Researcher: How does a binder grip a mostly helical surface where glutamates crowd around an arginine and a phenylalanine? That is the problem this site on a DUF3368 domain-containing protein from Chloroflexota poses for a nanobody.

The target: MPQVVDNTVLTNFCLVDRLDILHSLFGNVYVTHEVREEVLRGLAEGYAFMSRAEADIGVGPGSWLQLVGFDTSDEEQSFREFTMGLGFGEASCLALSRHRGWMVLTDDKSARRKLQDEELPLTGTLGILRLAVEREVLSAQEGNELLRRMAAAGYRSPYDDLRDMDQA

The starting nanobody: QVQLVESGGGLVQAGGSLRLSCAASGITVSSNTMGWYRQAPGKERELVAGILSVTGRTYYADSVKGRFTISRDNAKNTVYLQMNSLKPEDTAVYYCAAYPYMRPSDPYWGQGTQVTVSS

Folding the sequences together gives this model.
């Protein structure tokens, strides 16, 4: 199952300089033109750490963050409909998920609610860190340290320890 | 405080043209994704045109493609919708929207401007 990532997840992993975790877990990951716009906008606003994502976005086998656009008018129509309640980056991800069945990597509350309402596949930063620990890409201690660093930069997590997610 | 003020609406004959303006304050049009939406009586609000801030990529509803053009004037902090070859089905209230970087799923809206196209 392909994954498409929005700027919320990219930002968290860029903040801690661990985009490699996404690559290790998922291989190639898709980035829409609309999400790339948000990466570029973050760079223009002074979030220099977003250069890590921009450097890895492209077309063809040399880039693991694969740039993608809409293939059909149905996808374009869904995108336009989703912009009523979501930003353009999130809306583009949902359009691809609805029509292609791709998993959306997002922490945006509105995007997550819409994906759940339509029973479309999703995960977020916490789920990604949990999966990385389960697959031994990270130790539990490493995962908790990354979560702490993301929280210090403004990511709001309901858990201080990834193992607590099973108890909630 | 963010404010979006639409102007340029009115009554026009079918086949005519109008140019809508959205003057922004408290937010910069060059730094934000901007959109024009419309809502006809008894219908849902729909995206008519959009423009991305950095790349300038544009979007149009199928019903207006080739007739409407979104643009911006960064010096005036204003977004435009040039509407040509107007049809009675273009009759609606037109709204400007701005999508802030930090909360893109919570856009700012203007109050709207009425466009009425008579046959």
């Amino acid at each position: 199952m392909p994954q498409v990532v929005d700027n919320t997840v990219l930002t968290n992993f860029c903040l801690v300089d661990r985009l490699d975790i996404l690559h290790s877990l998922f291989g190639n990951v898709y980035v829409t033109h609309e999400v790339r716009e948000e990466v570029l906008r973050g760079l223009a606003e002074g979030y220099a750490f977003m250069s890590r994502a921009e450097a890895d976005i492209g077309v063809g086998p040399g880039s693991w963050l694969q740039l993608v656009g809409f293939d059909t008018s149905d996808e374009e129509q869904s995108f336009r409909e989703f912009t009523m309640g979501l930003g353009f980056g999130e809306a583009s991800c949902l359009a691809l998920s609805r029509h292609r069945g791709w998993m959306v990597l997002t922490d945006d509350k509105s995007a997550r609610r819409k994906l759940q309402d339509e029973e479309l596949p999703l995960t977020g930063t916490l789920g990604i860190l949990r999966l990385a620990v389960e697959r031994e890409v990270l130790s539990a201690q490493e995962g908790n340290e990354l979560l702490r660093r993301m929280a210090a930069a403004g990511y709001r997590s309901p858990y201080d320890d990834l193992r607590d997610m099973d108890q909630a | 405080q963010v404010q979006l003020v639409e102007s340029g609406g009115g009554l026009v004959q079918a086949g005519g043209s109008l140019r809508l303006s959205c003057a922004a304050s408290g937010i910069t049009v060059s730094s934000n994704t901007m959109g024009w939406y419309r809502q006809a009586p008894g219908k849902e609000r729909e995206l008519v045109a959009g423009i991305l801030s950095v790349t300038g990529r544009t979007y149009y509803a199928d019903s207006v493609k080739g007739r409407f053009t979104i643009s911006r004037d960064n010096a005036k902090n204003t977004v435009y919708l040039q509407m040509n070859s107007l049809k009675p089905e273009d009759t609606a209230v037109y709204y400007c929207a701005a999508y802030p970087y930090m909360r893109p799923s919570d856009p700012y809206w203007g109050q709207g401007t009425q466009v009425t196209v008579s046959s």

Modeller: It has to combine polar partners with close nonpolar fit. All structures and changes in binding here are computed, not measured. Numbering is sequential along each chain, not an antibody scheme. Each round makes a mutation in the template, the best design so far, and is judged against it.

Researcher: What does arginine in place of Asn32, in CDR1, do?

Modeller: Predicted affinity falls. Asparagine hydrogen-bonds to target Arg41, whereas arginine forms a salt bridge with target Glu45. Other bonds rearrange, and binder Tyr101 loses its bond to target Asn7. A positive charge near Arg41 may be unwelcome.

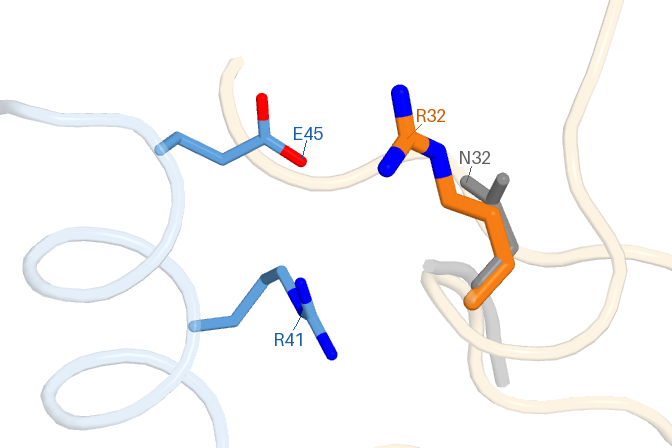
Arginine (orange) in place of Asn32 (gray), with target Arg41 and Glu45 in blue. Dashes in these pictures mark polar contacts in a single prediction; the discussion ignores those that don't recur across predictions.

Researcher: And histidine in place of Tyr99, in CDR3?

Modeller: It scores above the template and is carried forward. The backbone bond to target Arg41 and the contact with Phe88 survive, while the bond to target Thr83's backbone and the contact with Gly87 go. The smaller ring may fit more easily, though the contacts alone don't explain the gain.

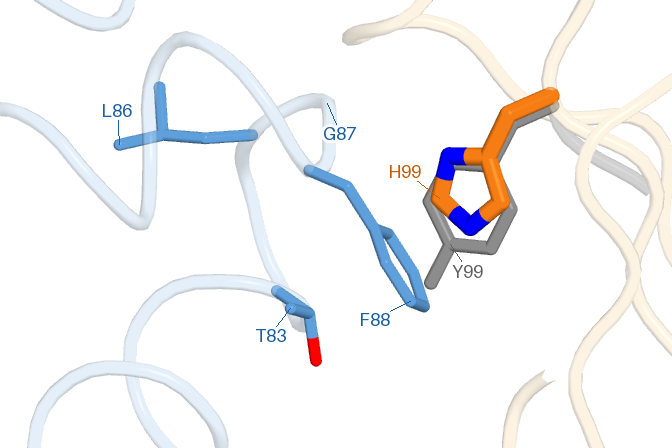
Histidine in place of Tyr99, with target Thr83, Gly87 and Phe88.

Researcher: How about phenylalanine in place of Tyr59, in CDR2?

Modeller: Predicted affinity falls sharply. Tyrosine hydrogen-bonds to target Glu34 and lies against Glu34, Phe79 and Phe88. The mutant has no reliable modelled arrangement, but since only the hydroxyl is removed, that bond probably matters.

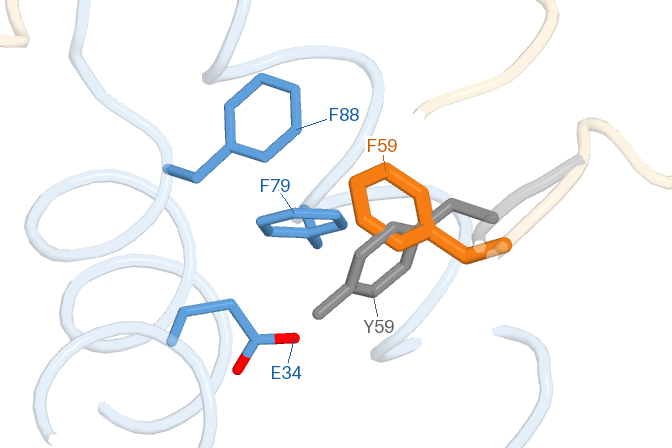
Phenylalanine in place of Tyr59, with target Glu34, Phe79 and Phe88.

Researcher: What comes of proline in place of Ser105, in CDR3?

Modeller: It scores far below the template. Serine touches target Leu86 and hydrogen-bonds to Asp108 and the Gly87 backbone. Proline just rests against target Ser110. It has neither a hydroxyl nor a backbone NH to donate, and it restricts the loop, either of which could account for the loss.

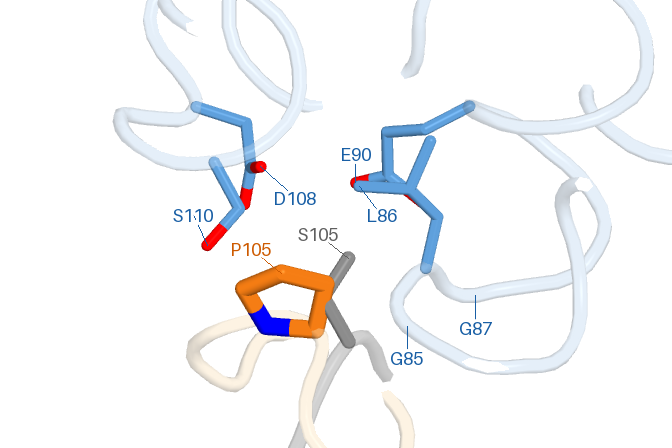
Proline in place of Ser105, with target Leu86, Gly87, Asp108 and Ser110.

Researcher: And phenylalanine in place of Leu52, in CDR2?

Modeller: There is a large fall in predicted affinity. The ring keeps leucine's contacts with target Glu37 and Phe88 and adds Glu34, but binder Ser53 and Val54 lose their hydrogen bonds to Glu37. The extra bulk seems to push the loop off that carboxylate.

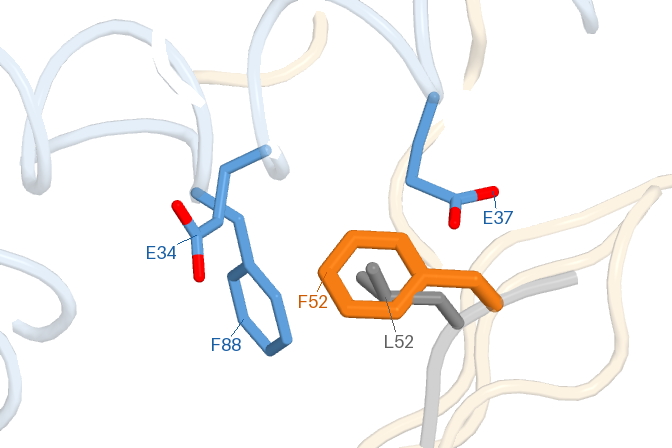
Phenylalanine in place of Leu52, with target Glu34, Glu37 and Phe88.

Researcher: What about histidine in place of Tyr59?

Modeller: This one scores below the template. Like tyrosine, histidine bonds to target Glu34 and touches Phe79 and Phe88, so the contacts leave the drop unexplained. Perhaps tyrosine's longer reach gives better geometry.

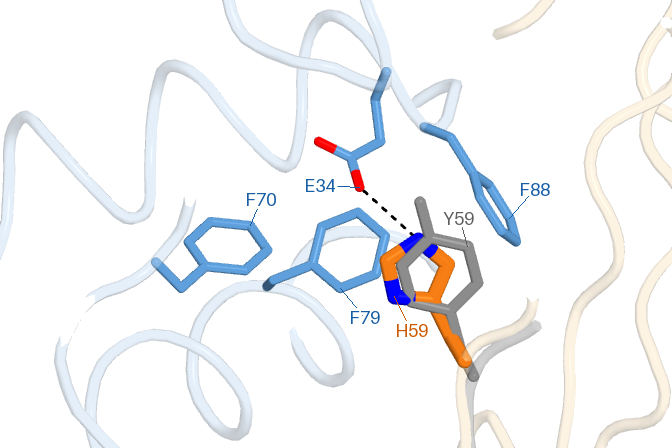
Histidine in place of Tyr59, with target Glu34, Phe79 and Phe88.

Researcher: How does valine in place of Gly50, in CDR2, fare?

Modeller: Predicted affinity falls steeply. Glycine only grazes target Phe88, and with valine the complex cannot be placed with confidence. There may be no room for a branched side chain.

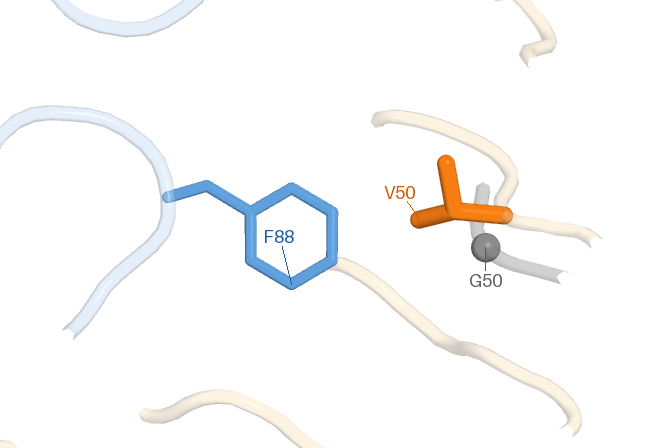
Valine in place of Gly50, with target Phe88.

Researcher: And glutamate in place of Tyr101, in CDR3?

Modeller: It scores about level, so the template stays. Tyrosine bonds to target Asn7 and lies against Glu38, Arg41, Gly42 and Tyr47. Glutamate keeps the Glu38 contact and forms a salt bridge with Arg41, but approaches the negative target Glu37. Binder Asn32 and His99 also lose their bonds to Arg41. Gains and losses plausibly cancel.

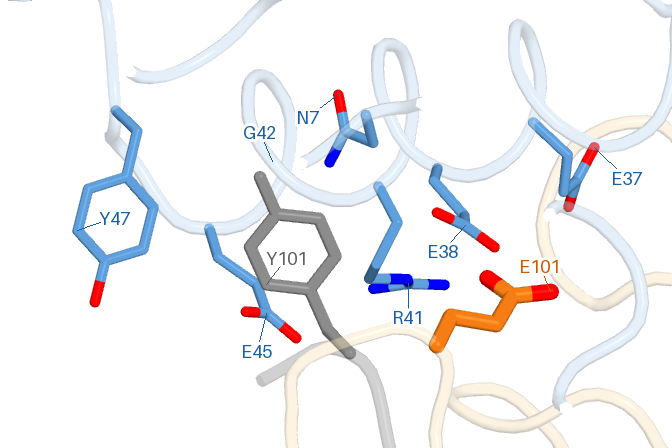
Glutamate in place of Tyr101, with target Asn7, Glu37, Glu38 and Arg41.

Researcher: What happens with glycine in place of Asp106, in CDR3?

Modeller: Predicted affinity rises, and the mutation joins His99 in the template. Aspartate has no lasting target contact, whereas glycine makes a backbone-to-backbone hydrogen bond with target Gly85. Its flexibility may let the loop settle closer, apparently outweighing a lost salt bridge between binder Asp62 and target Arg80.

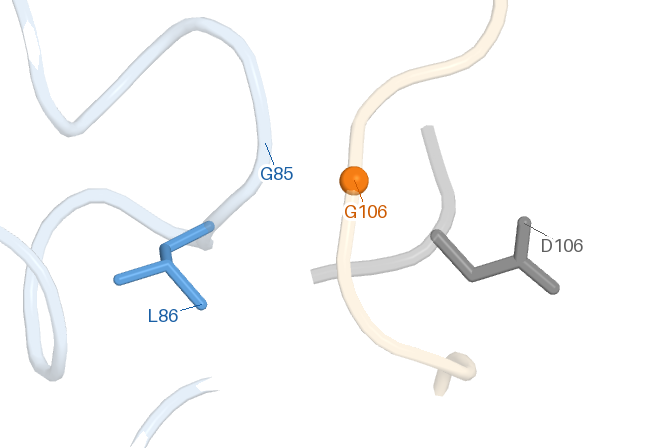
Glycine in place of Asp106, with target Gly85 and Leu86.

Researcher: What does a round with aspartate in place of Asn32 give?

Modeller: Predicted affinity is essentially unchanged, and asparagine stays. The hydrogen bond to target Arg41 becomes a salt bridge. The cost of stripping water from a charge may offset the attraction.

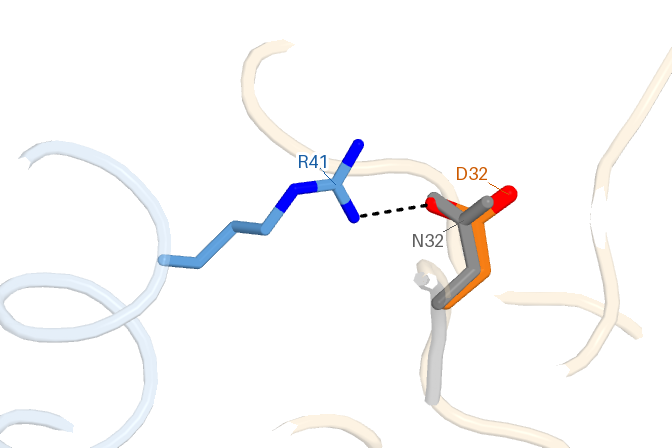
Aspartate in place of Asn32, with target Arg41.

Researcher: And lysine in place of Thr33, in CDR1?

Modeller: That scores far below the template. Threonine sits against target Phe88, while the lysine variant yields no trustworthy structure. A long, charged side chain probably suits this spot beside an aromatic ring poorly.

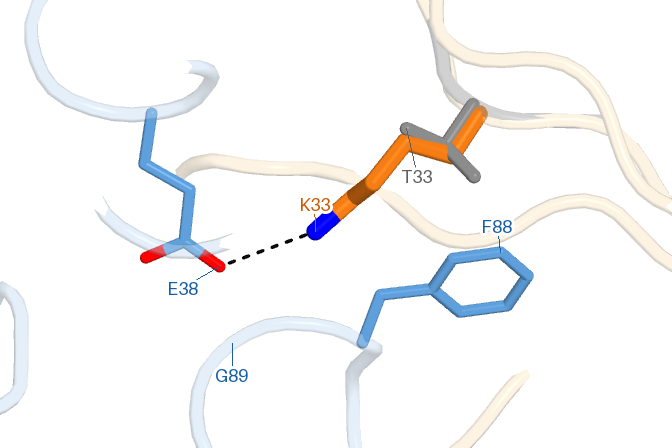
Lysine in place of Thr33, with target Glu38, Phe88 and Gly89.

Researcher: How about phenylalanine in place of Tyr101?

Modeller: The two score about the same, so tyrosine remains. Phenylalanine still touches target Arg41 and Gly42 and adds Glu45, but gives up Glu38, Tyr47 and the Asn7 bond. This hydroxyl appears dispensable, unlike that of binder Tyr59.

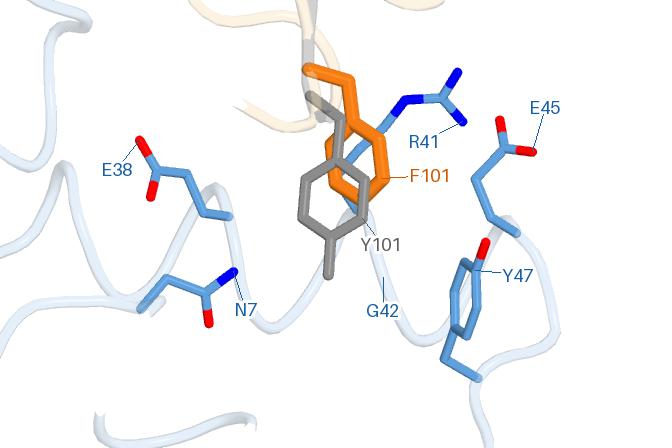
Phenylalanine in place of Tyr101, with target Asn7, Arg41, Gly42 and Glu45.

Researcher: What about methionine in place of Gly106?

Modeller: Predicted affinity holds roughly steady, and glycine is kept. Packing against target Gly85 replaces the backbone bond. So neither that bond nor glycine's flexibility seems essential, and the earlier gain may owe more to removing aspartate's charge near an acidic target.

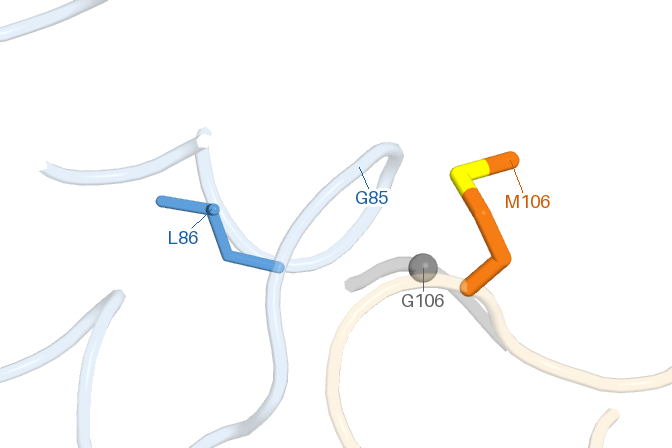
Methionine in place of Gly106, with target Gly85 and Leu86.

Researcher: And methionine in place of Tyr101?

Modeller: It scores on a par with the template and is not adopted. Methionine covers target Glu38, Arg41 and Gly42 without reaching Asn7 or Tyr47, which suggests that an aromatic ring is optional here.

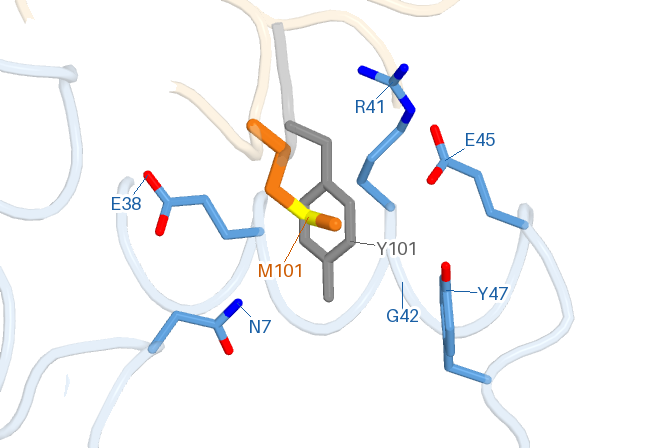
Methionine in place of Tyr101, with target Glu38, Arg41, Gly42 and Tyr47.

Researcher: What does tyrosine in place of Asn32 do?

Modeller: Predicted affinity falls. Tyrosine merely brushes target Arg41, where asparagine makes a hydrogen bond, and binder Gly106 loses its bond to target Gly85. Taken with arginine and aspartate, this suggests the position prefers a short partner for Arg41.

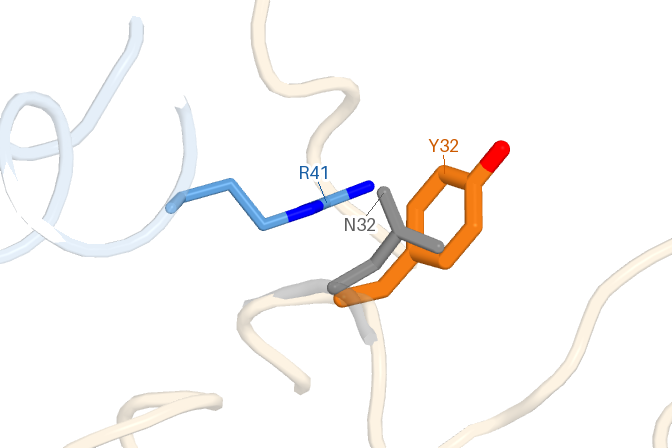
Tyrosine in place of Asn32, with target Arg41.

Researcher: And asparagine in place of Val54, in CDR2?

Modeller: The mutant scores far below the template. It keeps the backbone bond to target Glu37 and the contacts with Glu37 and Leu40, but trades packing against Arg41 for a hydrogen bond. Valine may better suit Leu40 and the arginine's nonpolar stem, though so small a change in contacts hardly explains so large a loss.

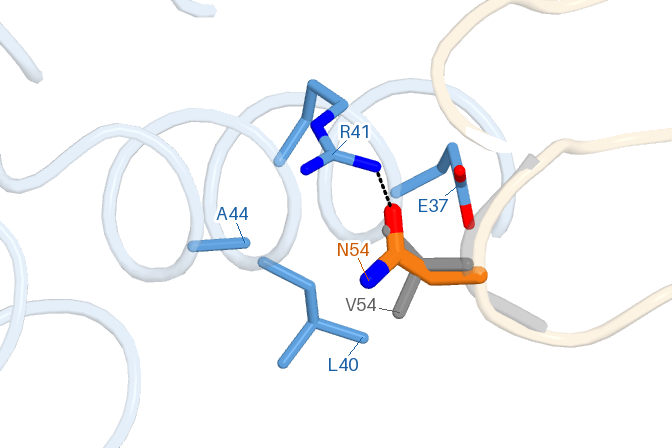
Asparagine in place of Val54, with target Glu37, Leu40 and Arg41.

Researcher: Which design comes out best overall?

Modeller: The one with histidine in place of Tyr99 and glycine in place of Asp106. It scores far above the start, and its interface is predicted with confidence.

Its sequence: QVQLVESGGGLVQAGGSLRLSCAASGITVSSNTMGWYRQAPGKERELVAGILSVTGRTYYADSVKGRFTISRDNAKNTVYLQMNSLKPEDTAVYYCAAHPYMRPSGPYWGQGTQVTVSS

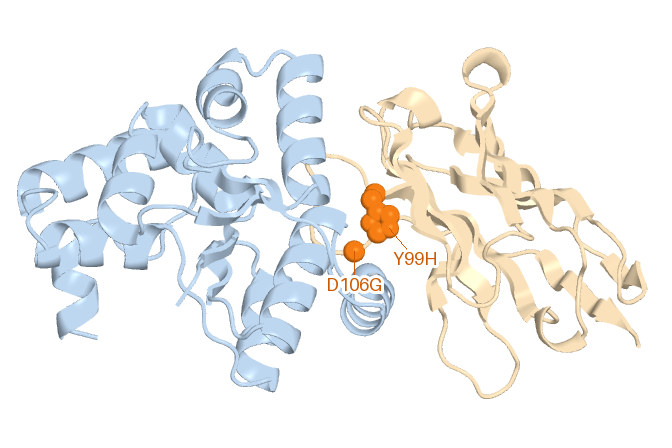
The final complex, with the target pale blue, the binder pale orange and the mutated positions 99 and 106 as orange spheres.

Researcher: So what does this target want from a binder?

Modeller: The predictions favor a CDR2 that holds target Glu37 through hydrogen bonds from Ser53, Val54 and Thr55, with modest aliphatic side chains at 52 and 54. Around target Phe88 they favor the binder's compact Gly50 and Thr33, histidine at 99, and tyrosine at 59 to reach target Glu34. Target Arg41 is best met by asparagine or aspartate at 32.

In CDR3, they favor an uncharged residue at 106 and serine at 105, which bonds to target Ser110 in the final model. Position 101 tolerates varied side chains despite its broad contact. Framework Tyr37, Arg45 and Trp109 cover target Met84, though no round tests them.

The changes to avoid, by these predictions, are added bulk at binder positions 32, 50 and 52, lysine at 33, asparagine at 54, proline at 105 and loss of the hydroxyl at 59.